Interviewer: We have a nanobody against DNA-directed RNA polymerase subunit Rpo4, from Candidatus Pacearchaeota.

Target: MIKSKEPITLAEVRDICKDKEENEKAKQILSYAKQFSKLKTEDALKLKKELQELGIAKLRALHIVKIIDVMPEDADDVRKIFVDDISLNQDEISKILETVKKYNE

Starting nanobody: EVQLQASGGGLVQAGGSLRLSCAASRSLFSFIAMGWYRQAPGKQRELVASIMVGGGTNYPDSVKGRFAISRDNAENTVYLQMNSLKPEDTAVYYCNTVDFNLILFWGQGTQVTVSS

Predicted complex (target, then binder):
Amino acid sequence: MIKSKEPITLAEVRDICKDKEENEKAKQILSYAKQFSKLKTEDALKLKKELQELGIAKLRALHIVKIIDVMPEDADDVRKIFVDDISLNQDEISKILETVKKYNE
Amino acid sequence: EVQLQASGGGLVQAGGSLRLSCAASRSLFSFIAMGWYRQAPGKQRELVASIMVGGGTNYPDSVKGRFAISRDNAENTVYLQMNSLKPEDTAVYYCNTVDFNLILFWGQGTQVTVSS
Repeated sequence: MIKSKEPITLAEVRDICKDKEENEKAKQILSYAKQFSKLKTEDALKLKKELQELGIAKLRALHIVKIIDVMPEDADDVRKIFVDDISLNQDEISKILETVKKYNE
Repeated sequence: EVQLQASGGGLVQAGGSLRLSCAASRSLFSFIAMGWYRQAPGKQRELVASIMVGGGTNYPDSVKGRFAISRDNAENTVYLQMNSLKPEDTAVYYCNTVDFNLILFWGQGTQVTVSS
């Protein structure tokens, strides 16, 4: 039996969860996912793969999900996501932004 | 830690039915949602059914009307009833859950083969 766990993007939450939900806590999470998800799920998953393929060792699965959910537009956006967490250098930030920009069009 | 044990796969003729089961190691009420995904050779994994903690269900058009997800909260088990099976439904089927911390847990796959 193989066990696997991973963080999930807001786009994926939106797609798993449709229509009415009676559980109050789940309802709040669904409303947040609908309001703040930026990409179609297909595009979010493609972006996830591309960010993983950058090979940035500091960038863990939760960081990648944060990037997809936020869709940063500039270096300040990237730095805000990771304040008090990880410190990315300018090359790493540029690679992330370049990759994200493919999905802003 | 969450463990998911999927079972019920097998070989079936086109037009037939199968019922998949997914037993969870925790109460199903500890998850926002539970779901079934499938992956055919050379294809990406795709959602085929989900059920919310409050009972709402979701299906893609490719299986809508043929597949039904349900659950038994007392047994911590999620089911996928698959009817009117077609050869294109042949795949490895995986169950998963999403908890309230937005962590996705996957079970092992069970093979479903639909012969023409």

How does it sit?

Designer: Every structure and binding outcome here is computed, not measured. Numbering runs sequentially along each chain, without an antibody scheme. The binder's CDR3 lies along a target strand, with L102, L104 and framework W106 making backbone hydrogen bonds to target I8, E6 and S4. Binder I32 and F100 rest on the target helix carrying K25, A26 and I29, while CDR2 meets the target from D15 to N23.

Interviewer: Where does V98->Y land relative to this parent sequence?

Designer: Far below it in predicted binding. The CDR3 valine sits against target I8, and with tyrosine no reliable binding arrangement emerges. The ring is probably too large for that space.

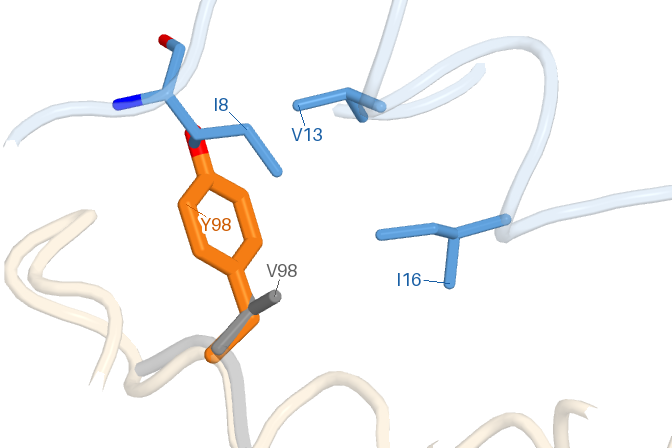
V98->Y near target I8, V13 and I16, with the old side chain gray, the new one orange and target residues blue. Dashes in these pictures mark polar contacts in a single prediction; the text counts only contacts that most of the models share.

Interviewer: I only have budget for improvements. Does F100->Y with I103->F and F105->Y qualify?

Designer: It qualifies; predicted binding goes up, and this becomes the parent sequence. All three are in CDR3. Y100 still covers target K25 and A26, adding I29 and a hydrogen bond to N23. F103 extends beyond target K5 and P7 to E6 and L62, while Y105 stays on K5. The hydroxyl at 100 and broader surface at 103 plausibly help, though their effects aren't separated.

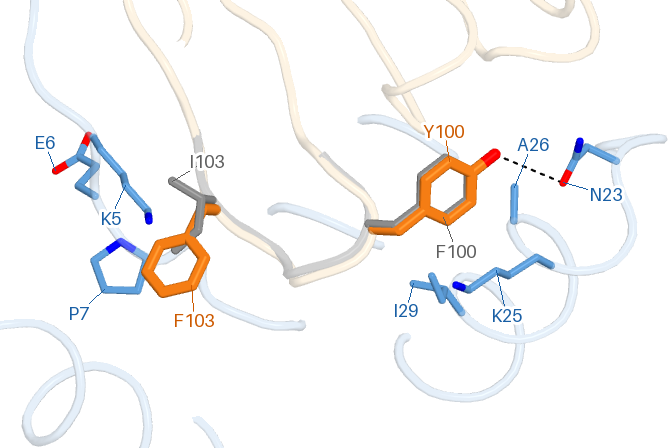
F100->Y and I103->F with target K5, P7, N23 and I29.

Interviewer: Do M52->L, V98->F and Y100->D weaken or strengthen the association?

Designer: They weaken it greatly in the prediction, leaving no dependable pose. In the parent sequence, CDR2's M52 touches target C17 and E21. The design shortens that side chain, puts another ring beside target I8 and replaces the aromatic cover on the helix with a charge. Any could contribute.

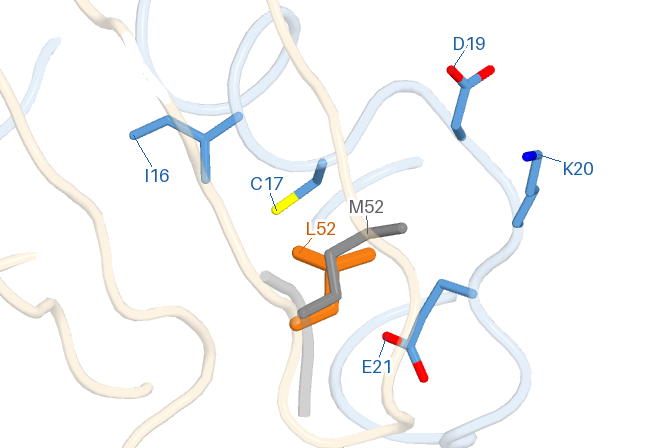
M52->L with target I16, C17 and E21.

Interviewer: Would T57->A, V98->I and L104->W make the binder better?

Designer: Probably not; it looks far worse, and its placement becomes uncertain. T57 in CDR2 only grazes target D19, but V98 and L104 both lie against target I8. I suspect enlarging both crowds the paired strands.

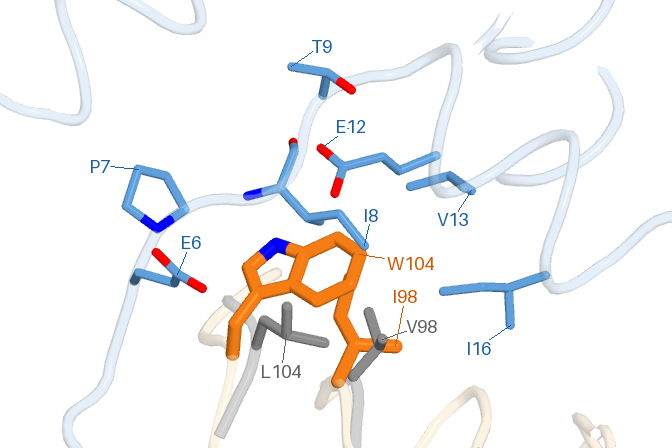
L104->W and V98->I with target E6, I8 and I16.

Interviewer: Where does Y100->Q alone land?

Designer: Below the parent sequence, as modelled. Glutamine keeps target K25 but loses A26, I29 and the N23 hydrogen bond. Binder L102 picks up packing against target I8, apparently too little to compensate. A broad ring seems to suit this helix face better than a flexible amide.

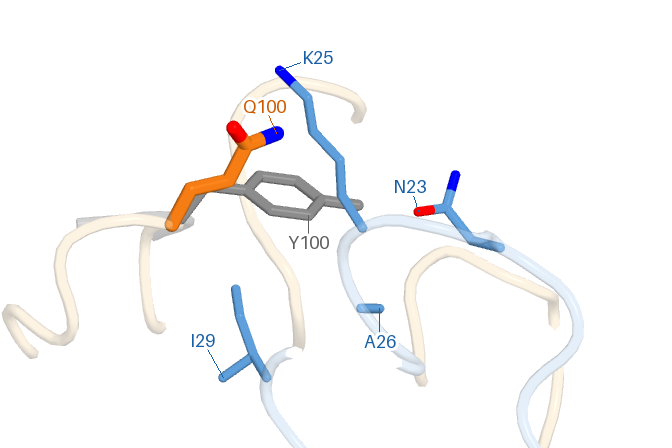
Y100->Q with target N23, K25, A26 and I29.

Interviewer: Does I32->L with L104->Y and Y105->D earn a place in the budget?

Designer: No; predicted binding drops sharply, with no trustworthy pose. In the parent sequence, CDR1's I32 meets target A26 and I29, L104 meets E6 and I8, and Y105 meets K5. Extra bulk at 104 or losing the ring at 105 could disturb the strand pairing.

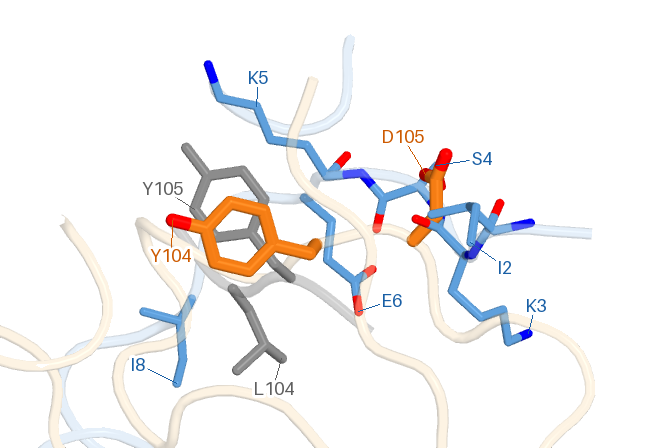
L104->Y and Y105->D with target K5, E6 and I8.

Interviewer: Do N58->D, L102->F and L104->F tighten or loosen the complex?

Designer: They are predicted to loosen it greatly, and no clear pose remains. N58 in CDR2 normally bonds to the backbone of target D15 and leans on K18. Aspartate lacks its side-chain hydrogen-bond donor, and both strand-pairing leucines become rings, so there are several suspects.

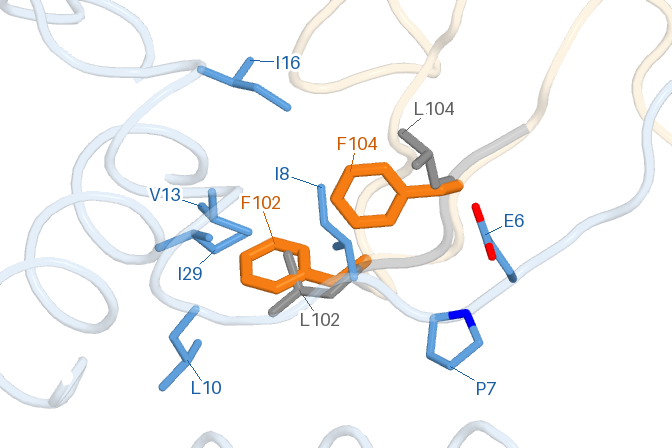
L102->F and L104->F with target E6, I8, L10 and V13.

Interviewer: Would A33->G, Y100->Q and F103->Y be an improvement?

Designer: Probably not; it looks far worse, with no convincing placement. Glutamine at 100 already hurts alone. A33 only brushes target I16 and C17, but glycine may loosen CDR1, and Y103 brings a hydroxyl toward nonpolar target P7 and L62.

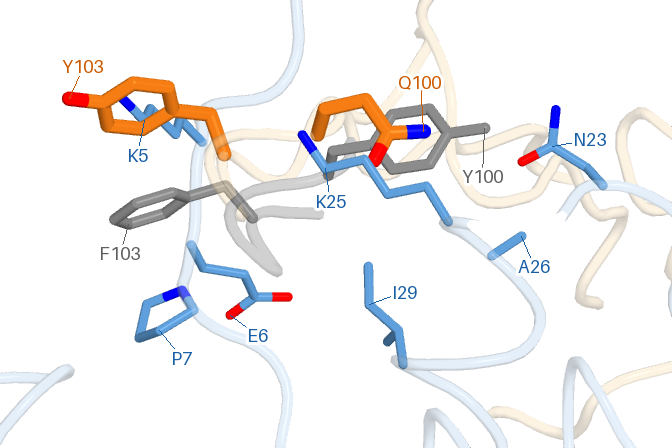
F103->Y and Y100->Q with target K5, P7, K25 and I29.

Interviewer: How does the design with V53->I, Y100->F and F103->L compare?

Designer: It is predicted to fall below the parent sequence. I53 in CDR2 touches target N23 just as valine does. F100 keeps the helix packing but loses the hydrogen bond to N23, and L103 retains only target P7. The missing hydroxyl and smaller footprint are both plausible costs.

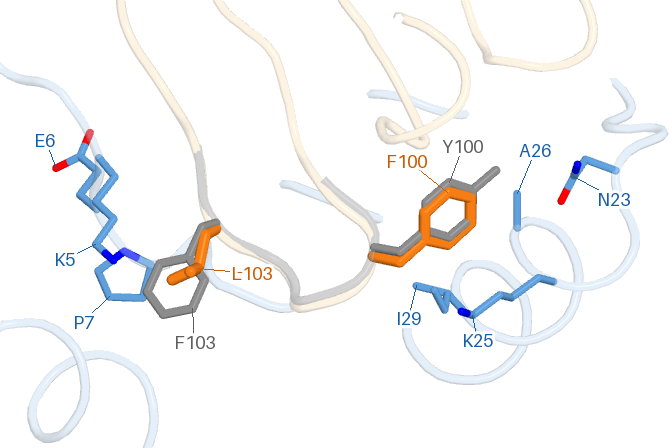
Y100->F and F103->L with target P7, N23, K25 and I29.

Interviewer: Is M52->D with G54->Y and L104->I worth paying for?

Designer: No; computed binding falls steeply and the pose is unresolved. Aspartate puts a negative charge near target E21, and tyrosine replaces a CDR2 glycine whose backbone bonds to that same residue. Isoleucine also branches closer to the backbone than leucine, which may fit poorly against target E6 and I8.

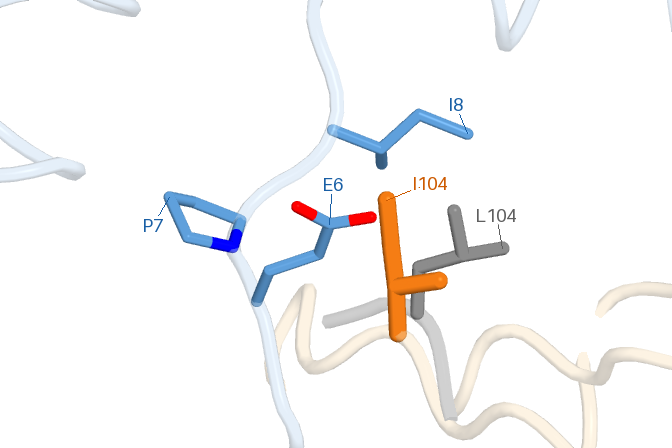
L104->I with target E6, P7 and I8.

Interviewer: Do M52->R, N58->E and L102->D strengthen or weaken the association?

Designer: They weaken it severely in the model, which gives no reliable complex. Three neutral residues become charged, beside target C17, D15 and I8 respectively. Taking charges out of water without well-placed partners is costly, which may be the trouble here.

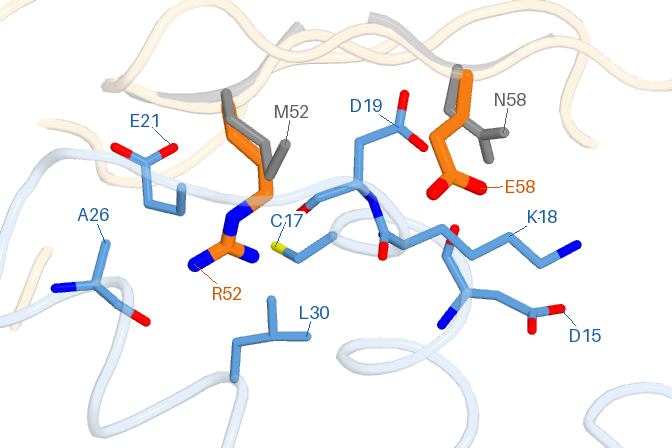
M52->R and N58->E with target D15, C17, K18 and E21.

Interviewer: Would T57->L, N58->P and F103->V help?

Designer: Probably not; it looks worse, and the binder docks differently. L57 now reaches target Q35 and F36, but P58 and V103 hold no lasting contacts. Losing the bond to target D15 and the ring over P7 may undermine the original arrangement.

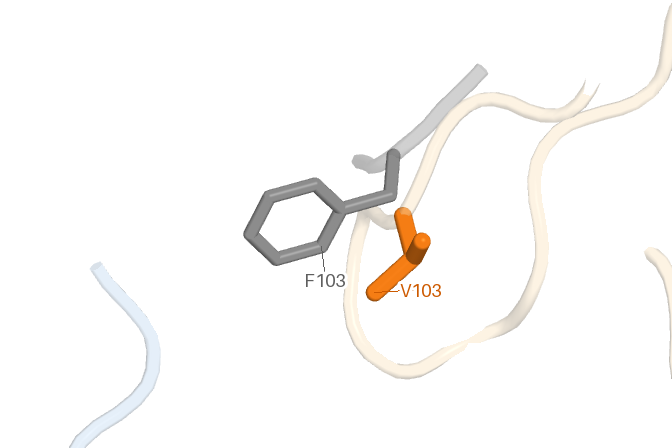
F103->V, with no target residue close enough to draw.

Interviewer: Where do S50->V, F103->I and Y105->P put us?

Designer: Far below the parent sequence, with no credible predicted pose. Valine lacks the hydroxyl that lets CDR2's S50 bond to the backbone of target I16. Both rings beside target K5 also go, and proline could distort the binder's pairing strand.

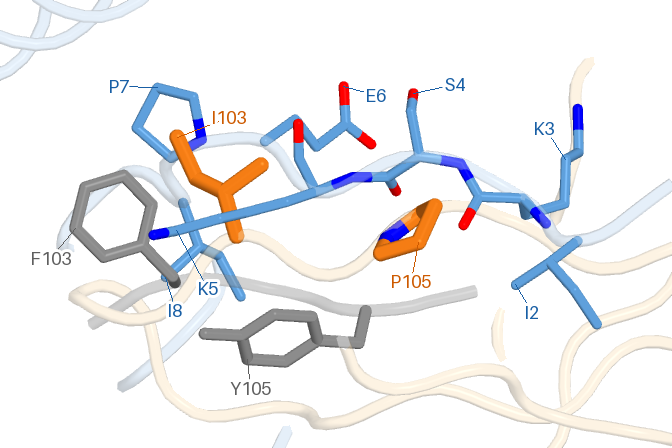
F103->I and Y105->P with target S4, K5, E6 and P7.

Interviewer: Does A33->G with S50->N and V53->I make the budget?

Designer: It doesn't; expected binding is much lower, and the placement is unclear. A33 and S50 both sit by target I16, so removing a methyl from one and enlarging the other may spoil that fit. A contribution from I53, near target N23, can't be excluded.

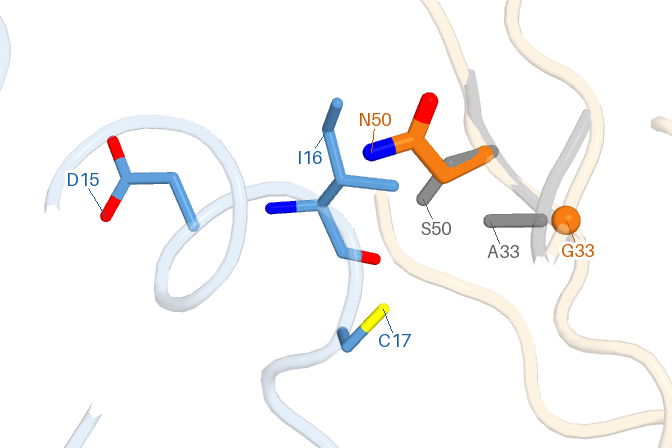
S50->N and A33->G with target D15, I16 and C17.

Interviewer: Do F29->L, I32->L and Y105->F weaken or strengthen binding?

Designer: They strengthen it greatly in the prediction, and all three enter the parent sequence. Binder position 29 in CDR1 has no consistent contact either way, L32 keeps target A26 and I29, and F105 keeps K5. The contacts change elsewhere: binder A33 and M52 gain target I16, and M52 gains target A26 as Y100 loses it. The loops may settle more snugly, but the contacts don't fully explain so large a gain or identify its source.

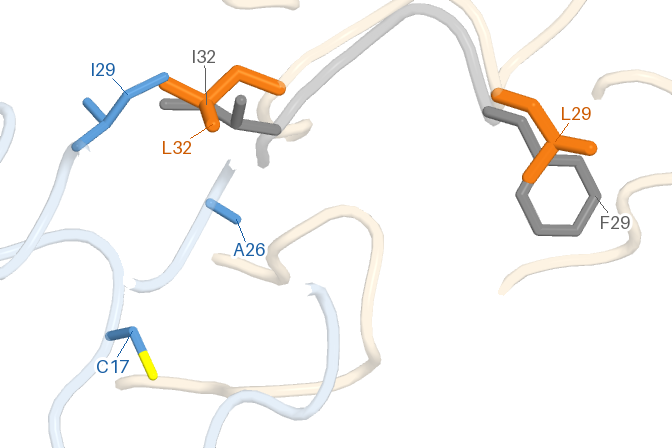
I32->L and F29->L with target C17, A26 and I29.

Interviewer: Would L32->R, G55->N and L102->Y improve on that?

Designer: Probably not; it looks far worse, and the pose shifts. R32 leaves target A26 and I29 to bond with the I8 backbone. In CDR2, N55 loses glycine's backbone bond to target E21. Y102 touches target I8 and V13 but loses its strand pairing, and the recent gains at binder A33 and M52 vanish. Arginine seems a poor match for that nonpolar helix face, though it isn't isolated here.

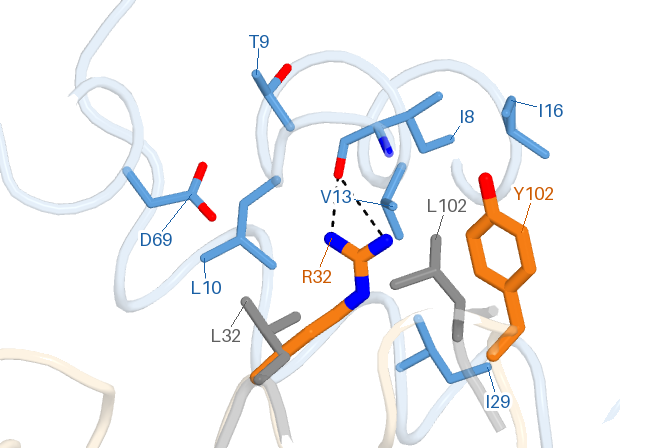
L102->Y and L32->R with target I8, V13 and I29.

Interviewer: Where does V53->I with V98->I and F103->E land?

Designer: Far below the parent sequence, in a different predicted pose. I53 leaves target N23, I98 moves from target I8 to I29 and Y32, and E103 trades the strand for a salt bridge with target K25. That new pairing apparently can't replace the original packing.

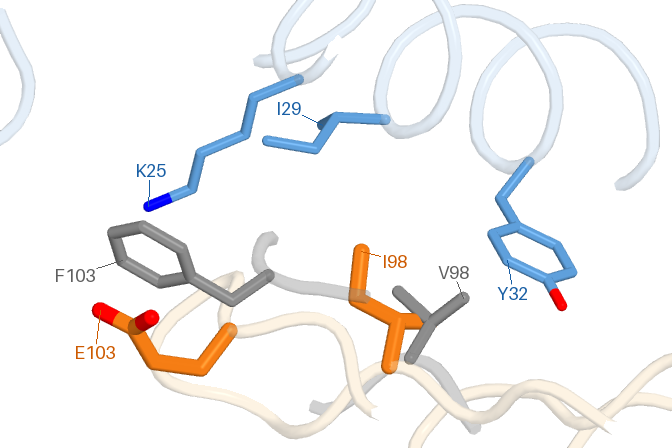
F103->E and V98->I with target K25, I29 and Y32.

Interviewer: Does L102->F alone qualify for the budget?

Designer: It doesn't; predicted binding goes down. The ring keeps the backbone bond to target I8 and the V13 contact, adding L10 and I29. But binder A33 and S50 lose target I16, even as V98 gains it. The bulk may nudge the neighbouring loops out of place.

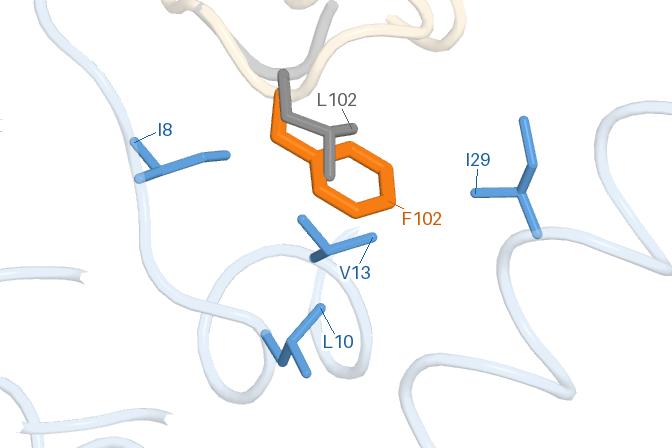
L102->F with target I8, L10, V13 and I29.

Interviewer: Does L102->Q weaken or strengthen the association?

Designer: It strengthens it in the model, and the mutation is kept. Glutamine preserves the strand pairing, trades target V13 for L10, and adds hydrogen bonds to the I8 backbone and D69. Binder L32, V98 and Y100 gain target L30, I16 and A26 respectively, while S50 loses target I16 and M52 loses A26. The amide seems to satisfy polar groups that leucine can't.

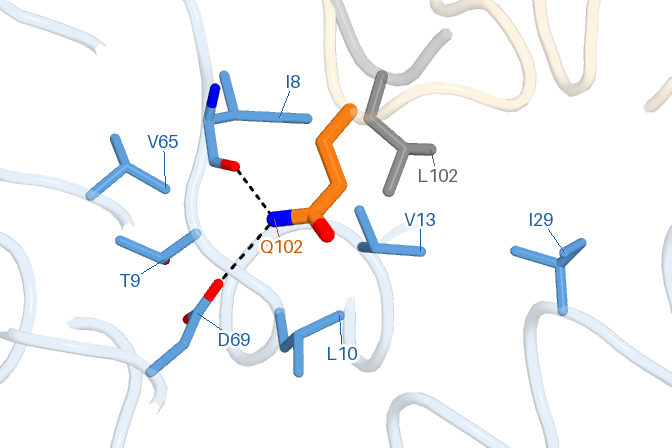
L102->Q with target I8, L10, V13 and D69.

Interviewer: Which design is best overall?

Designer: That one, with a confident modelled interface and far better predicted binding than the start. It carries F29->L, I32->L, F100->Y, L102->Q and I103->F, while position 105 is back to phenylalanine.

Final sequence: EVQLQASGGGLVQAGGSLRLSCAASRSLLSFLAMGWYRQAPGKQRELVASIMVGGGTNYPDSVKGRFAISRDNAENTVYLQMNSLKPEDTAVYYCNTVDYNQFLFWGQGTQVTVSS

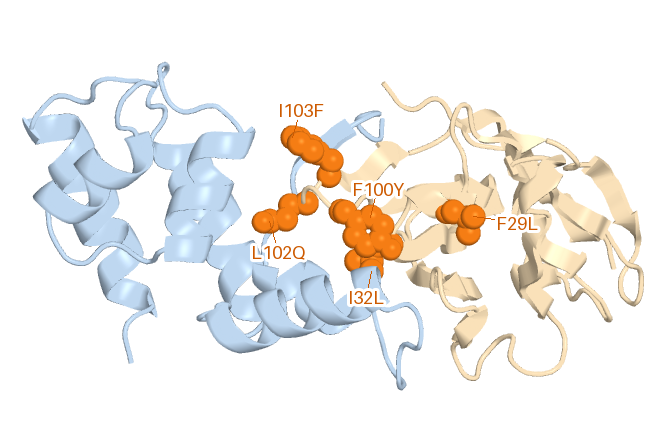
The final complex, with the target pale blue, the binder pale orange and side chains that differ from the start as orange spheres.

Interviewer: So what does this target want from a binder?

Designer: The predictions favor intact backbone pairing from binder 102, 104 and 106 to target I8, E6 and S4. At 102, glutamine, which reaches target D69, does better than leucine, and phenylalanine does worse. Beside target I8, they favor keeping binder V98 and L104. Every design changing either fares far worse, although only V98->Y appears alone.

They also favor rings at binder 100, over the helix, and at 103 and 105, along target K5 to P7. Uncharged L32, A33 and M52 cover the patch around target I16, C17, A26 and L30, while binder G54 offers its backbone to target E21. Apart from the ring at 100, these preferences rest on combined mutations, so they are less certain.

The predictions discourage extra bulk around target I8, new charges on the packing surfaces and proline in the pairing strand.